# A nanobody against a Chenopodioideae cysteine proteinase inhibitor

Target, a cysteine proteinase inhibitor from Chenopodioideae: MRRRSICSAQPTKNLGGLQPVEPTNPKIQEIAAWAVEEHNKEQGTCLEYEKVLKAEQQVVAGMMYYIELEAANGCLMNKYFAKVFDQSWTQTRKLEEFKCMRQDNERIAIAN

Starting nanobody: QVKLQESGGGLVQPGGSLRLSCASSVPNFNLDVRGWYRQAPGKQRELVAGISSRGRIHYADSVKGRFTISRDDAKNTVFLQMNSLTTEDTAVYYCNAFLQTPRGLSEYWGQGTQVTVSS

Folding the sequences together gives this model.
């Protein structure tokens, strides 16, 4: 579980701008599942979202999410990176980047 | 700002059930996530269940199949139905919510409600 700092003003968060988010956070899981679905629509694939491995967020007049997730591509479980912009008060969400992580491709090739 | 009020805690025997409620001062759909956390004495607070504004649900492994999160948007309320309770479920249960603003993400907590599972 993550708690906010007691200090109401914490300007140090501007360095790098990225803050970790628990993979089990329901919002992160929703964003990750959405990213897989959006990627499928854009690329004509049939990936099946499985879980979040790691996530970070960044305040950008809204939120930018940086998510490592697992999804099944047929019988193969691969790791993916997704970058998602979300602005809740305008109901705006955009998939900025979605890519297969190289290390998963190497592991799959070796193990199979 | 956002006010959260839990209710429904209490003492129950093992195998029993309780239903927790968390009312919000703002509509459910304005909140990014509504969640239930719990904290047992001497332990870190842990996520039990959560529900996003678009209806995606998550459960901790320890409660899957026994607990059900739901919401009533007309009453701005989320619920946690807890069945088949064990002594391991004894904790203070907190509801929380997240609100996204142009300046960042604001997190809100209720005061907590005690759940005690004991013979």

The site on the target combines helical residues (P26, K27, Q29, E30, A33, W34, E37), strand residues (Y49, Q57, V59, M63, Y65, D86, Q87, R93) and loop residues (V21, T24, N25, S88, W89). The nanobody's CDR1 and CDR2 lie mainly against the helix, while CDR3 reaches toward S88 and W89. Numbering runs sequentially along each chain and follows no antibody scheme.

All structures and effects described here come from computation, not experiment. Every mutation is in the binder, and each variant is compared with the parent sequence, the best design up to that point.

## 1. R54Y

R54Y appears to impair predicted binding. In the parent, this CDR2 arginine forms a salt bridge with target E30, although it also lies near the like charge of target R93. Tyrosine cannot supply the ion pair, and the variant has no reliable modelled pose.

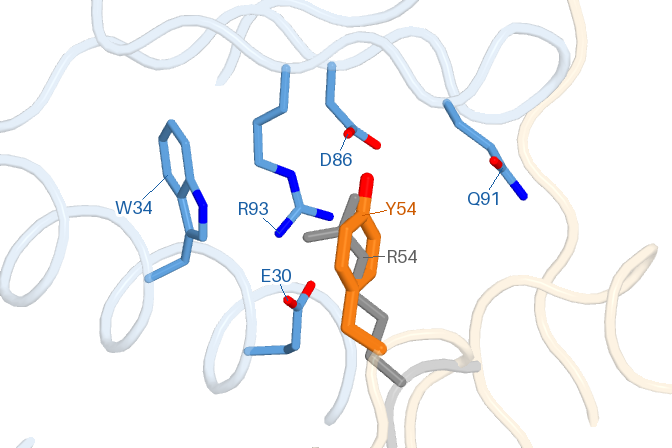
R54Y near target E30, W34 and R93, with the old side chain in gray, the new one in orange and target residues in blue. Each close-up shows one of several predicted models, with close polar atoms joined by dashes; the text counts only contacts that most of the models share.

## 2. R54N

The R54N variant's predicted engagement with the target fades, and its placement is again uncertain. Asparagine is polar, but short and neutral. Since two quite different uncharged residues both fall short, the charge pairing with target E30 probably outweighs any repulsion from R93.

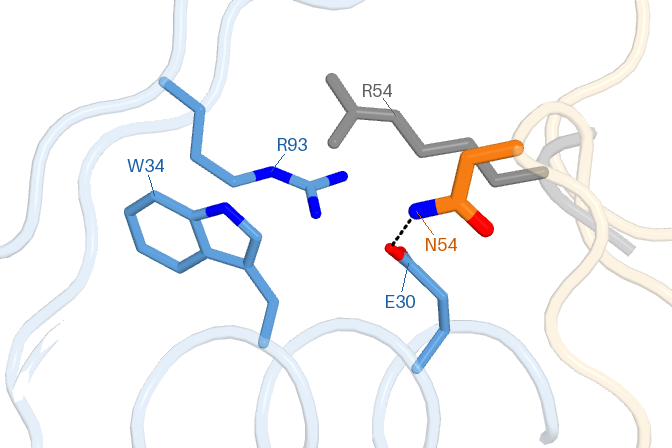
R54N near target E30, W34 and R93.

## 3. D32Q

Introduced into the parent sequence, D32Q produces a predicted loss in binding. The CDR1 aspartate pairs with target K27 and hydrogen-bonds to S88, despite the nearby acid D86. Glutamine is longer and uncharged, and yields no dependable pose, suggesting that this salt bridge also helps position the binder.

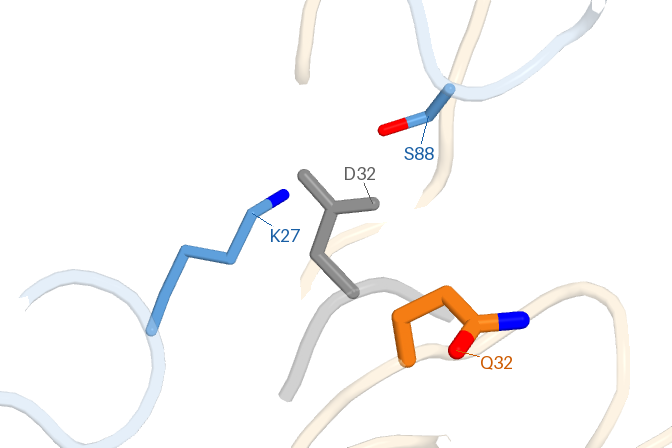
D32Q laid onto the parent's pose, with target K27 and S88.

## 4. V33Y, G50L and G104D

Adding V33Y, G50L and G104D should make binding weaker, by prediction. Binder V33 in CDR1 rests against target P26 and K27. G50 in CDR2 grazes P26, and G104 in CDR3 grazes V59 and M63. All three replacements add bulk, so crowding is plausible, but no convincing complex emerges and the cause cannot be singled out.

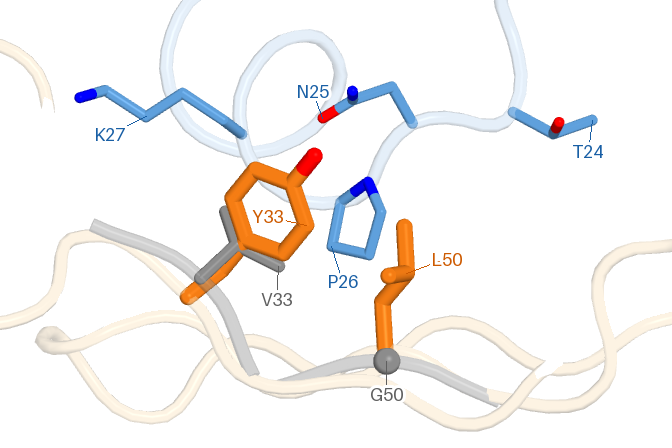
V33Y and G50L laid onto the parent's pose, with target T24 through K27.

## 5. H58F and Q100E

As long as H58F and Q100E are included, the binder is expected to outbind the parent sequence. In CDR2, histidine 58 contacts target T24 and Q29, whereas phenylalanine lies along Q29 and E30.

In CDR3, glutamine 100 touches target G62, S88 and W89 and hydrogen-bonds to D86 and S88. Glutamate instead forms a salt bridge with K27, contacts M63, and hydrogen-bonds to Y65 and the backbone of Q87 and S88. These gains may offset its closeness to the acidic D86. Binder F98 and L105 also come into contact with target P26 and K27, respectively. The comparison does not separate the two mutations, and both are carried forward.

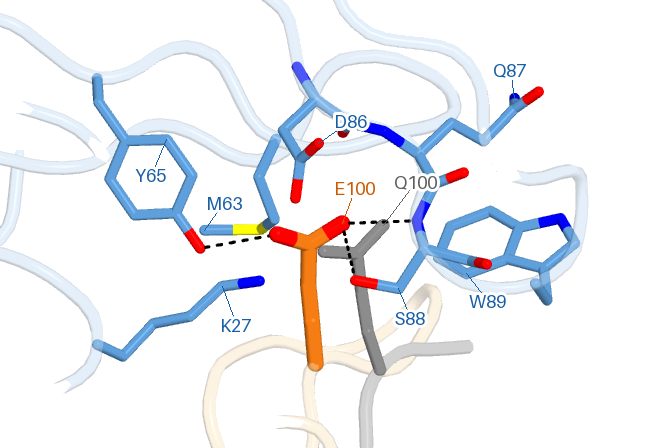
Q100E among target K27, M63, Y65, D86 and S88.

## 6. V33N, G104A and L105I

Together, V33N, G104A and L105I appear to impair predicted binding severely, leaving no credible pose. Asparagine brings a polar amide to the contact with target P26 and K27. In CDR3, alanine restricts a glycine close to target V59 and M63, and isoleucine reshapes a side chain that leans on K27. Any of these could contribute.

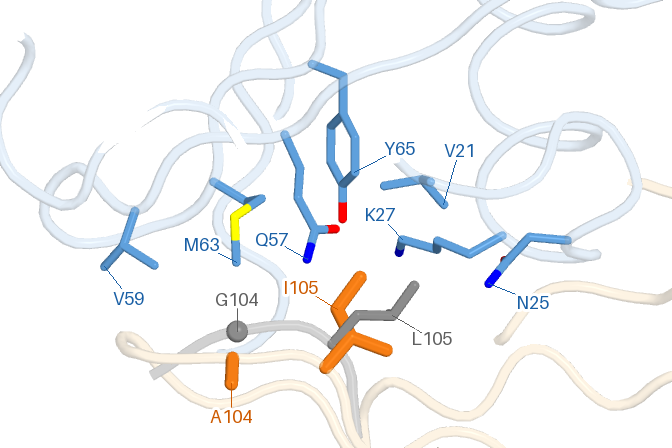
L105I and G104A near target K27, Q57, V59 and M63.

## 7. E100T

The E100T variant's engagement with the target likely fades in the model. Threonine touches target M63 and W89 but loses the salt bridge to K27 and the hydrogen bonds to Y65 and the loop backbone. It seems to lack the reach and charge for these partners. New contacts elsewhere, including a salt bridge from binder R56 to target E30, do not compensate.

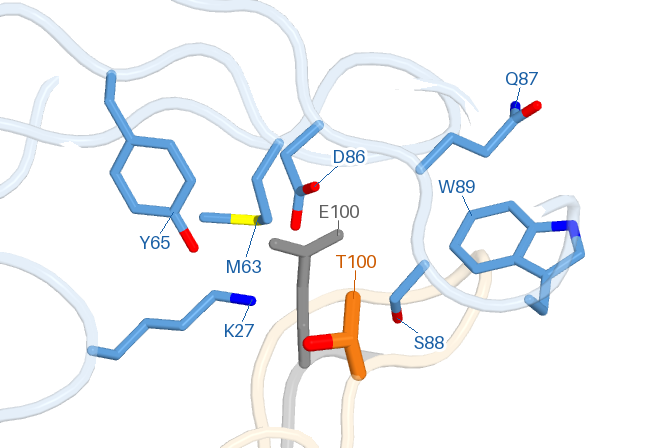
E100T near target K27, M63, Y65 and W89.

## 8. V33A

Introduced into the parent sequence, V33A produces a predicted gain in binding. Alanine keeps valine's contacts with target P26 and K27. Meanwhile binder F58 reaches P26, and R54 presses against target E30 and no longer against R93. The smaller side chain may let the binder settle better on the helix. V33A joins the parent sequence.

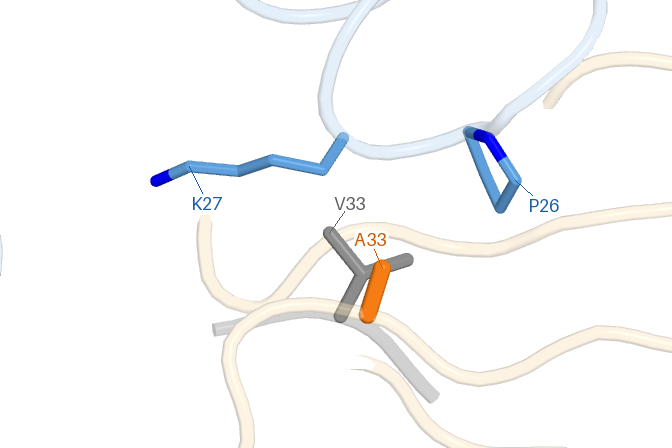
V33A beside target P26 and K27.

## 9. N30S and R34M

Adding N30S and R34M is expected to make binding much weaker, and the complex cannot be modelled reliably. Both lie in CDR1, where N30 has no consistent target partner and R34 only brushes target P26. Such sparse contacts do not explain the loss.

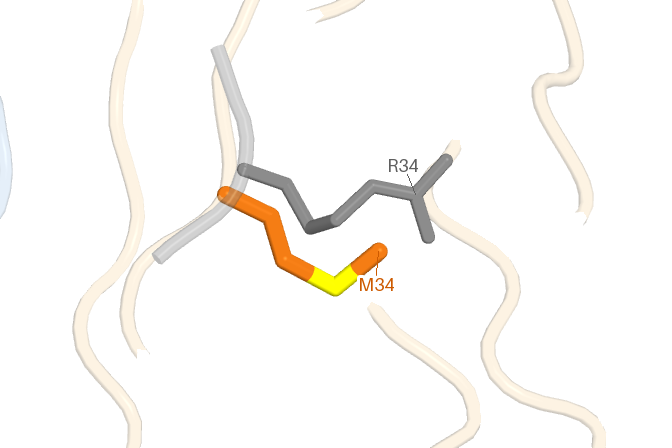
R34M, with no target residue close enough to be drawn.

## 10. S52R, F98R and G104K

With S52R, F98R and G104K included, the binder is predicted to underperform the parent by a wide margin. S52 in CDR2 sits against target E30, F98 in CDR3 covers N25 and P26, and G104 skims Q57, V59 and M63. No pose is well defined. Three long cations may crowd the interface or be repelled by target K27, even with E30 available as a partner.

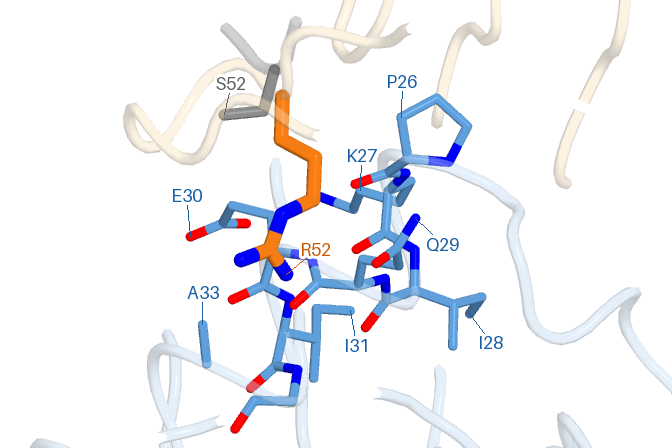
S52R laid onto the parent's pose, with target P26 through A33.

## 11. R34K, S52R and F98V

The combination of R34K, S52R and F98V appears to impair predicted binding greatly, again without a trustworthy pose. Lysine preserves the charge at binder position 34, while valine offers less surface to target N25 and P26. S52R is shared with the previous variant, which hints at limited room beside target E30, but it is never tested alone.

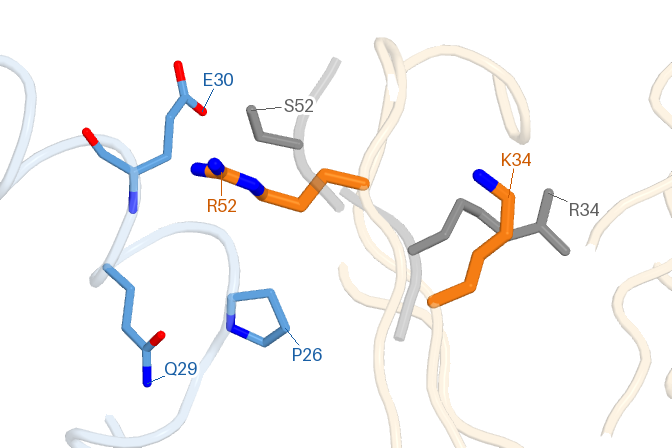
S52R and R34K with target P26, Q29 and E30.

## 12. F29S

The F29S variant's predicted engagement with the target remains about steady. This CDR1 phenylalanine makes only glancing contact with target Q91, and serine has no regular partner. The ring evidently adds little to the interface. The parent is unchanged.

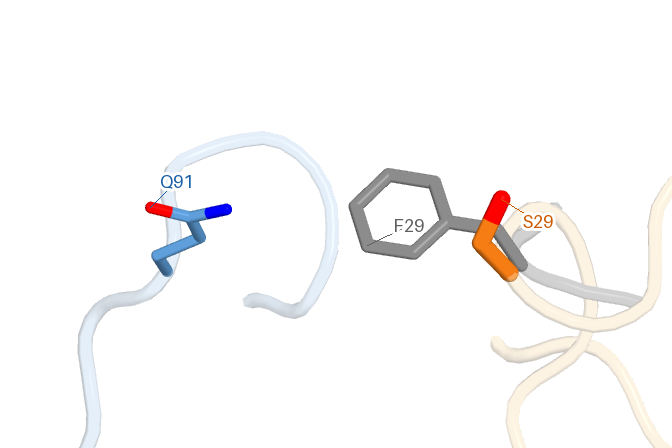
F29S near target Q91.

## 13. F98A and L105S

Introduced into the parent sequence, F98A and L105S produce a predicted loss in binding. Alanine gives up the contacts with target N25 and P26. Serine loses leucine's contact with K27 and the backbone hydrogen bond to Q57, and only skims Q57, M63 and Y65. A new hydrogen bond from binder E107 to target N25 apparently cannot make up for thinning CDR3 at two points.

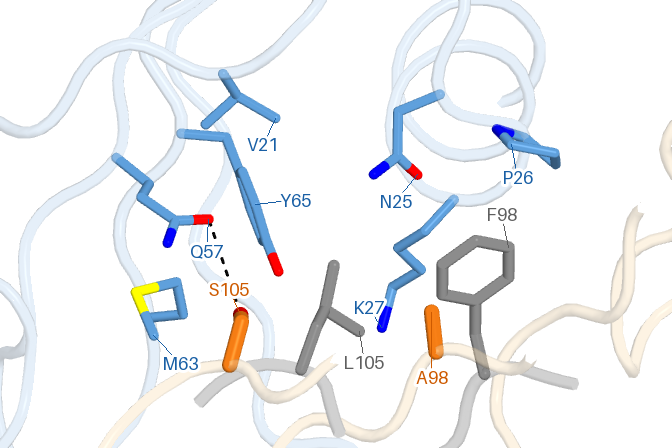
L105S and F98A near target N25, P26, K27 and Q57.

## 14. F58V

Adding F58V should weaken predicted binding. In the current parent, the phenylalanine spans target P26, Q29, E30 and Y49, while valine reaches only Q29. Hydrophobicity alone seems insufficient, and the patch probably calls for a broad ring.

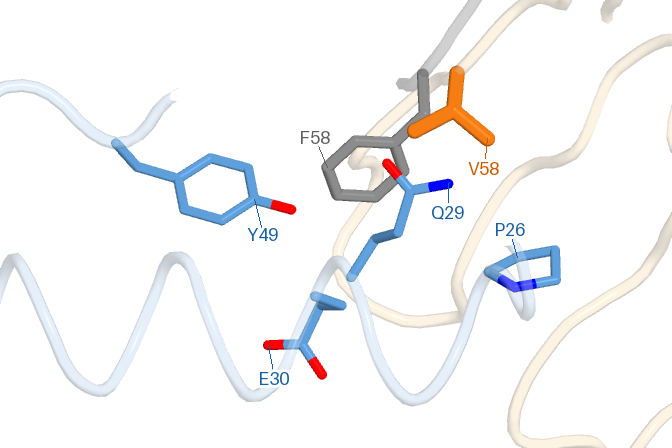
F58V with target P26, Q29, E30 and Y49.

## 15. F29S, I57T and F98N

Carrying F29S, I57T and F98N, the binder is expected to outbind the parent sequence. Serine 29 makes no lasting target contact, nor does either residue at CDR2 position 57. Asparagine 98 trades phenylalanine's contacts with target N25 and P26 for a hydrogen bond to N25 and contact with K27.

This pairing of amides is a plausible source of the gain, and F29S alone makes little difference. An indirect effect of I57T cannot be excluded, however. All three mutations are carried forward.

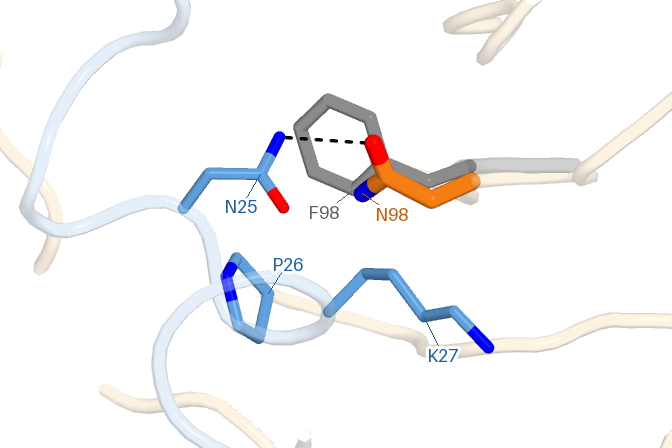
F98N beside target N25, P26 and K27.

## 16. F58T, E100W and T101I

F58T, E100W and T101I together appear to impair predicted binding sharply, and the binder finds no clear placement. Threonine removes the ring at position 58. Tryptophan replaces the glutamate that pairs with target K27 and hydrogen-bonds to Y65 and S88. CDR3 residue T101 lies only at the fringe of target M63 and W89, so the first two changes are the likelier causes.

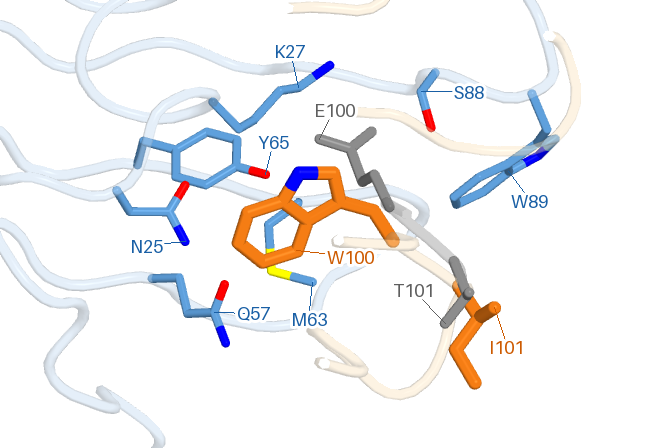
E100W and T101I near target K27, M63, Y65, S88 and W89.

## 17. F58H

The F58H variant's modelled engagement with the target likely fades. Restoring the original histidine keeps the contact with target Q29 but loses P26, E30 and Y49. New contacts from binder R56 to target E30 and from E100 to the Q87 backbone do not offset this. The reversal isolates position 58, where the larger, less polar ring seems the better fit.

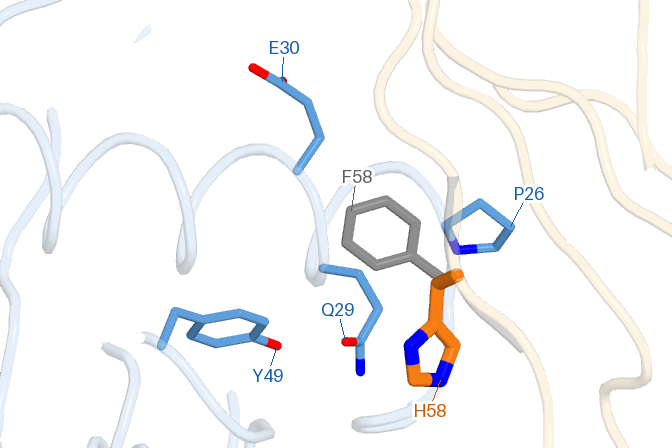
F58H with target P26, Q29, E30 and Y49.

## 18. N30S

Introduced into the parent sequence, N30S produces essentially no net change in predicted binding, and is not retained. Neither side chain holds a contact with the target. This points to R34M as the likelier cause of the loss in variant 9, perhaps through the binder's own structure, though the parent has since changed.

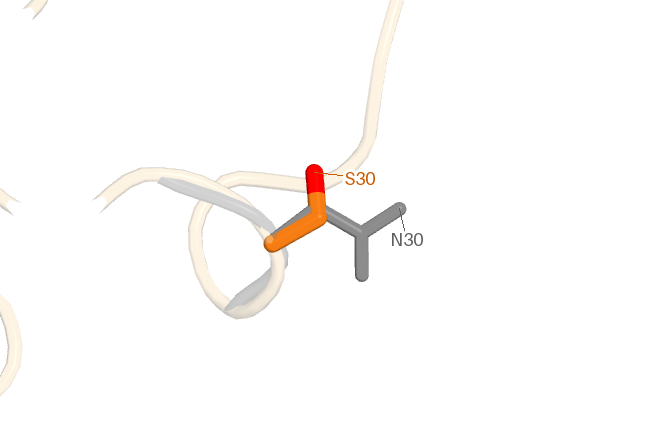
N30S, with no target residue near enough to be drawn.

## 19. F58Q, N98S and T101K

Adding F58Q, N98S and T101K is expected to make binding far weaker. Glutamine 58 touches target Q29 and hydrogen-bonds to the T24 backbone, but loses P26, E30 and Y49. Serine 98 keeps the hydrogen bond to N25, yet both it and binder L105 lose contact with target K27. Lysine 101, like threonine, stays marginal to M63 and W89. The hydrogen bonds do not seem to replace the lost packing, though no single mutation can be blamed.

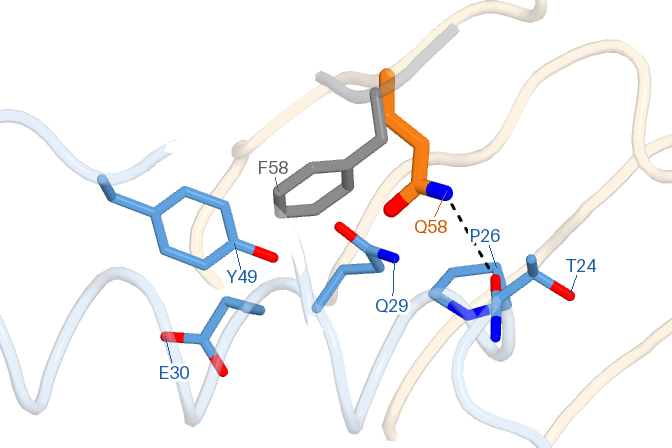
F58Q with target T24, P26, Q29, E30 and Y49.

## The resulting design

The best design is variant 15, which differs from the start by F29S, V33A, I57T, H58F, F98N and Q100E. It is predicted to bind far better than the starting nanobody, with moderate confidence in the modelled interface.

Final sequence: QVKLQESGGGLVQPGGSLRLSCASSVPNSNLDARGWYRQAPGKQRELVAGISSRGRTFYADSVKGRFTISRDDAKNTVFLQMNSLTTEDTAVYYCNANLETPRGLSEYWGQGTQVTVSS

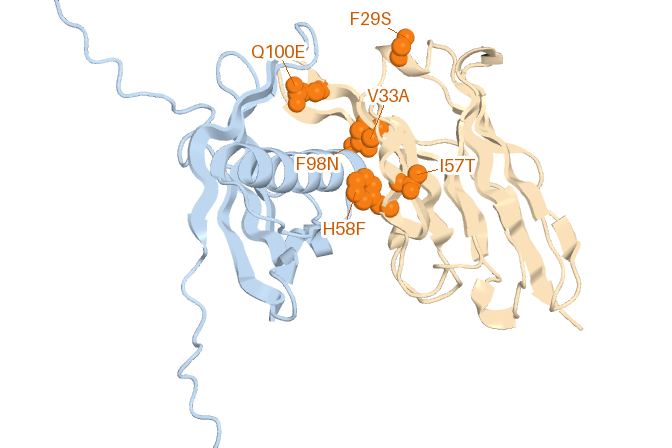
The final complex, with the target in pale blue, the binder in pale orange and the side chains that differ from the start as orange spheres.

## What this target favors

The predictions favor complementary charges on the target helix. Binder D32 and E100 pair with target K27, and binder R54 pairs with E30, each despite a like charge nearby. E100 also has the length to hydrogen-bond to Y65 and S88. Binder R56 adds a salt bridge to target E37, though it is never varied.

Around these charges, the models favor phenylalanine at position 58, spread over target P26, Q29, E30 and Y49, and a small alanine at position 33 against P26 and K27. Asparagine at 98 and leucine at 105 also sit against K27, with N98 hydrogen-bonding to N25, but the evidence for both comes from combined mutations. Binder positions 29 and 30 tolerate serine.

The predictions argue against neutralizing positions 32, 54 or 100 and against a smaller or more polar residue at 58. Less certainly, they discourage added bulk at 33, 50, 52 and 104 and replacement of R34, changes seen only in combination.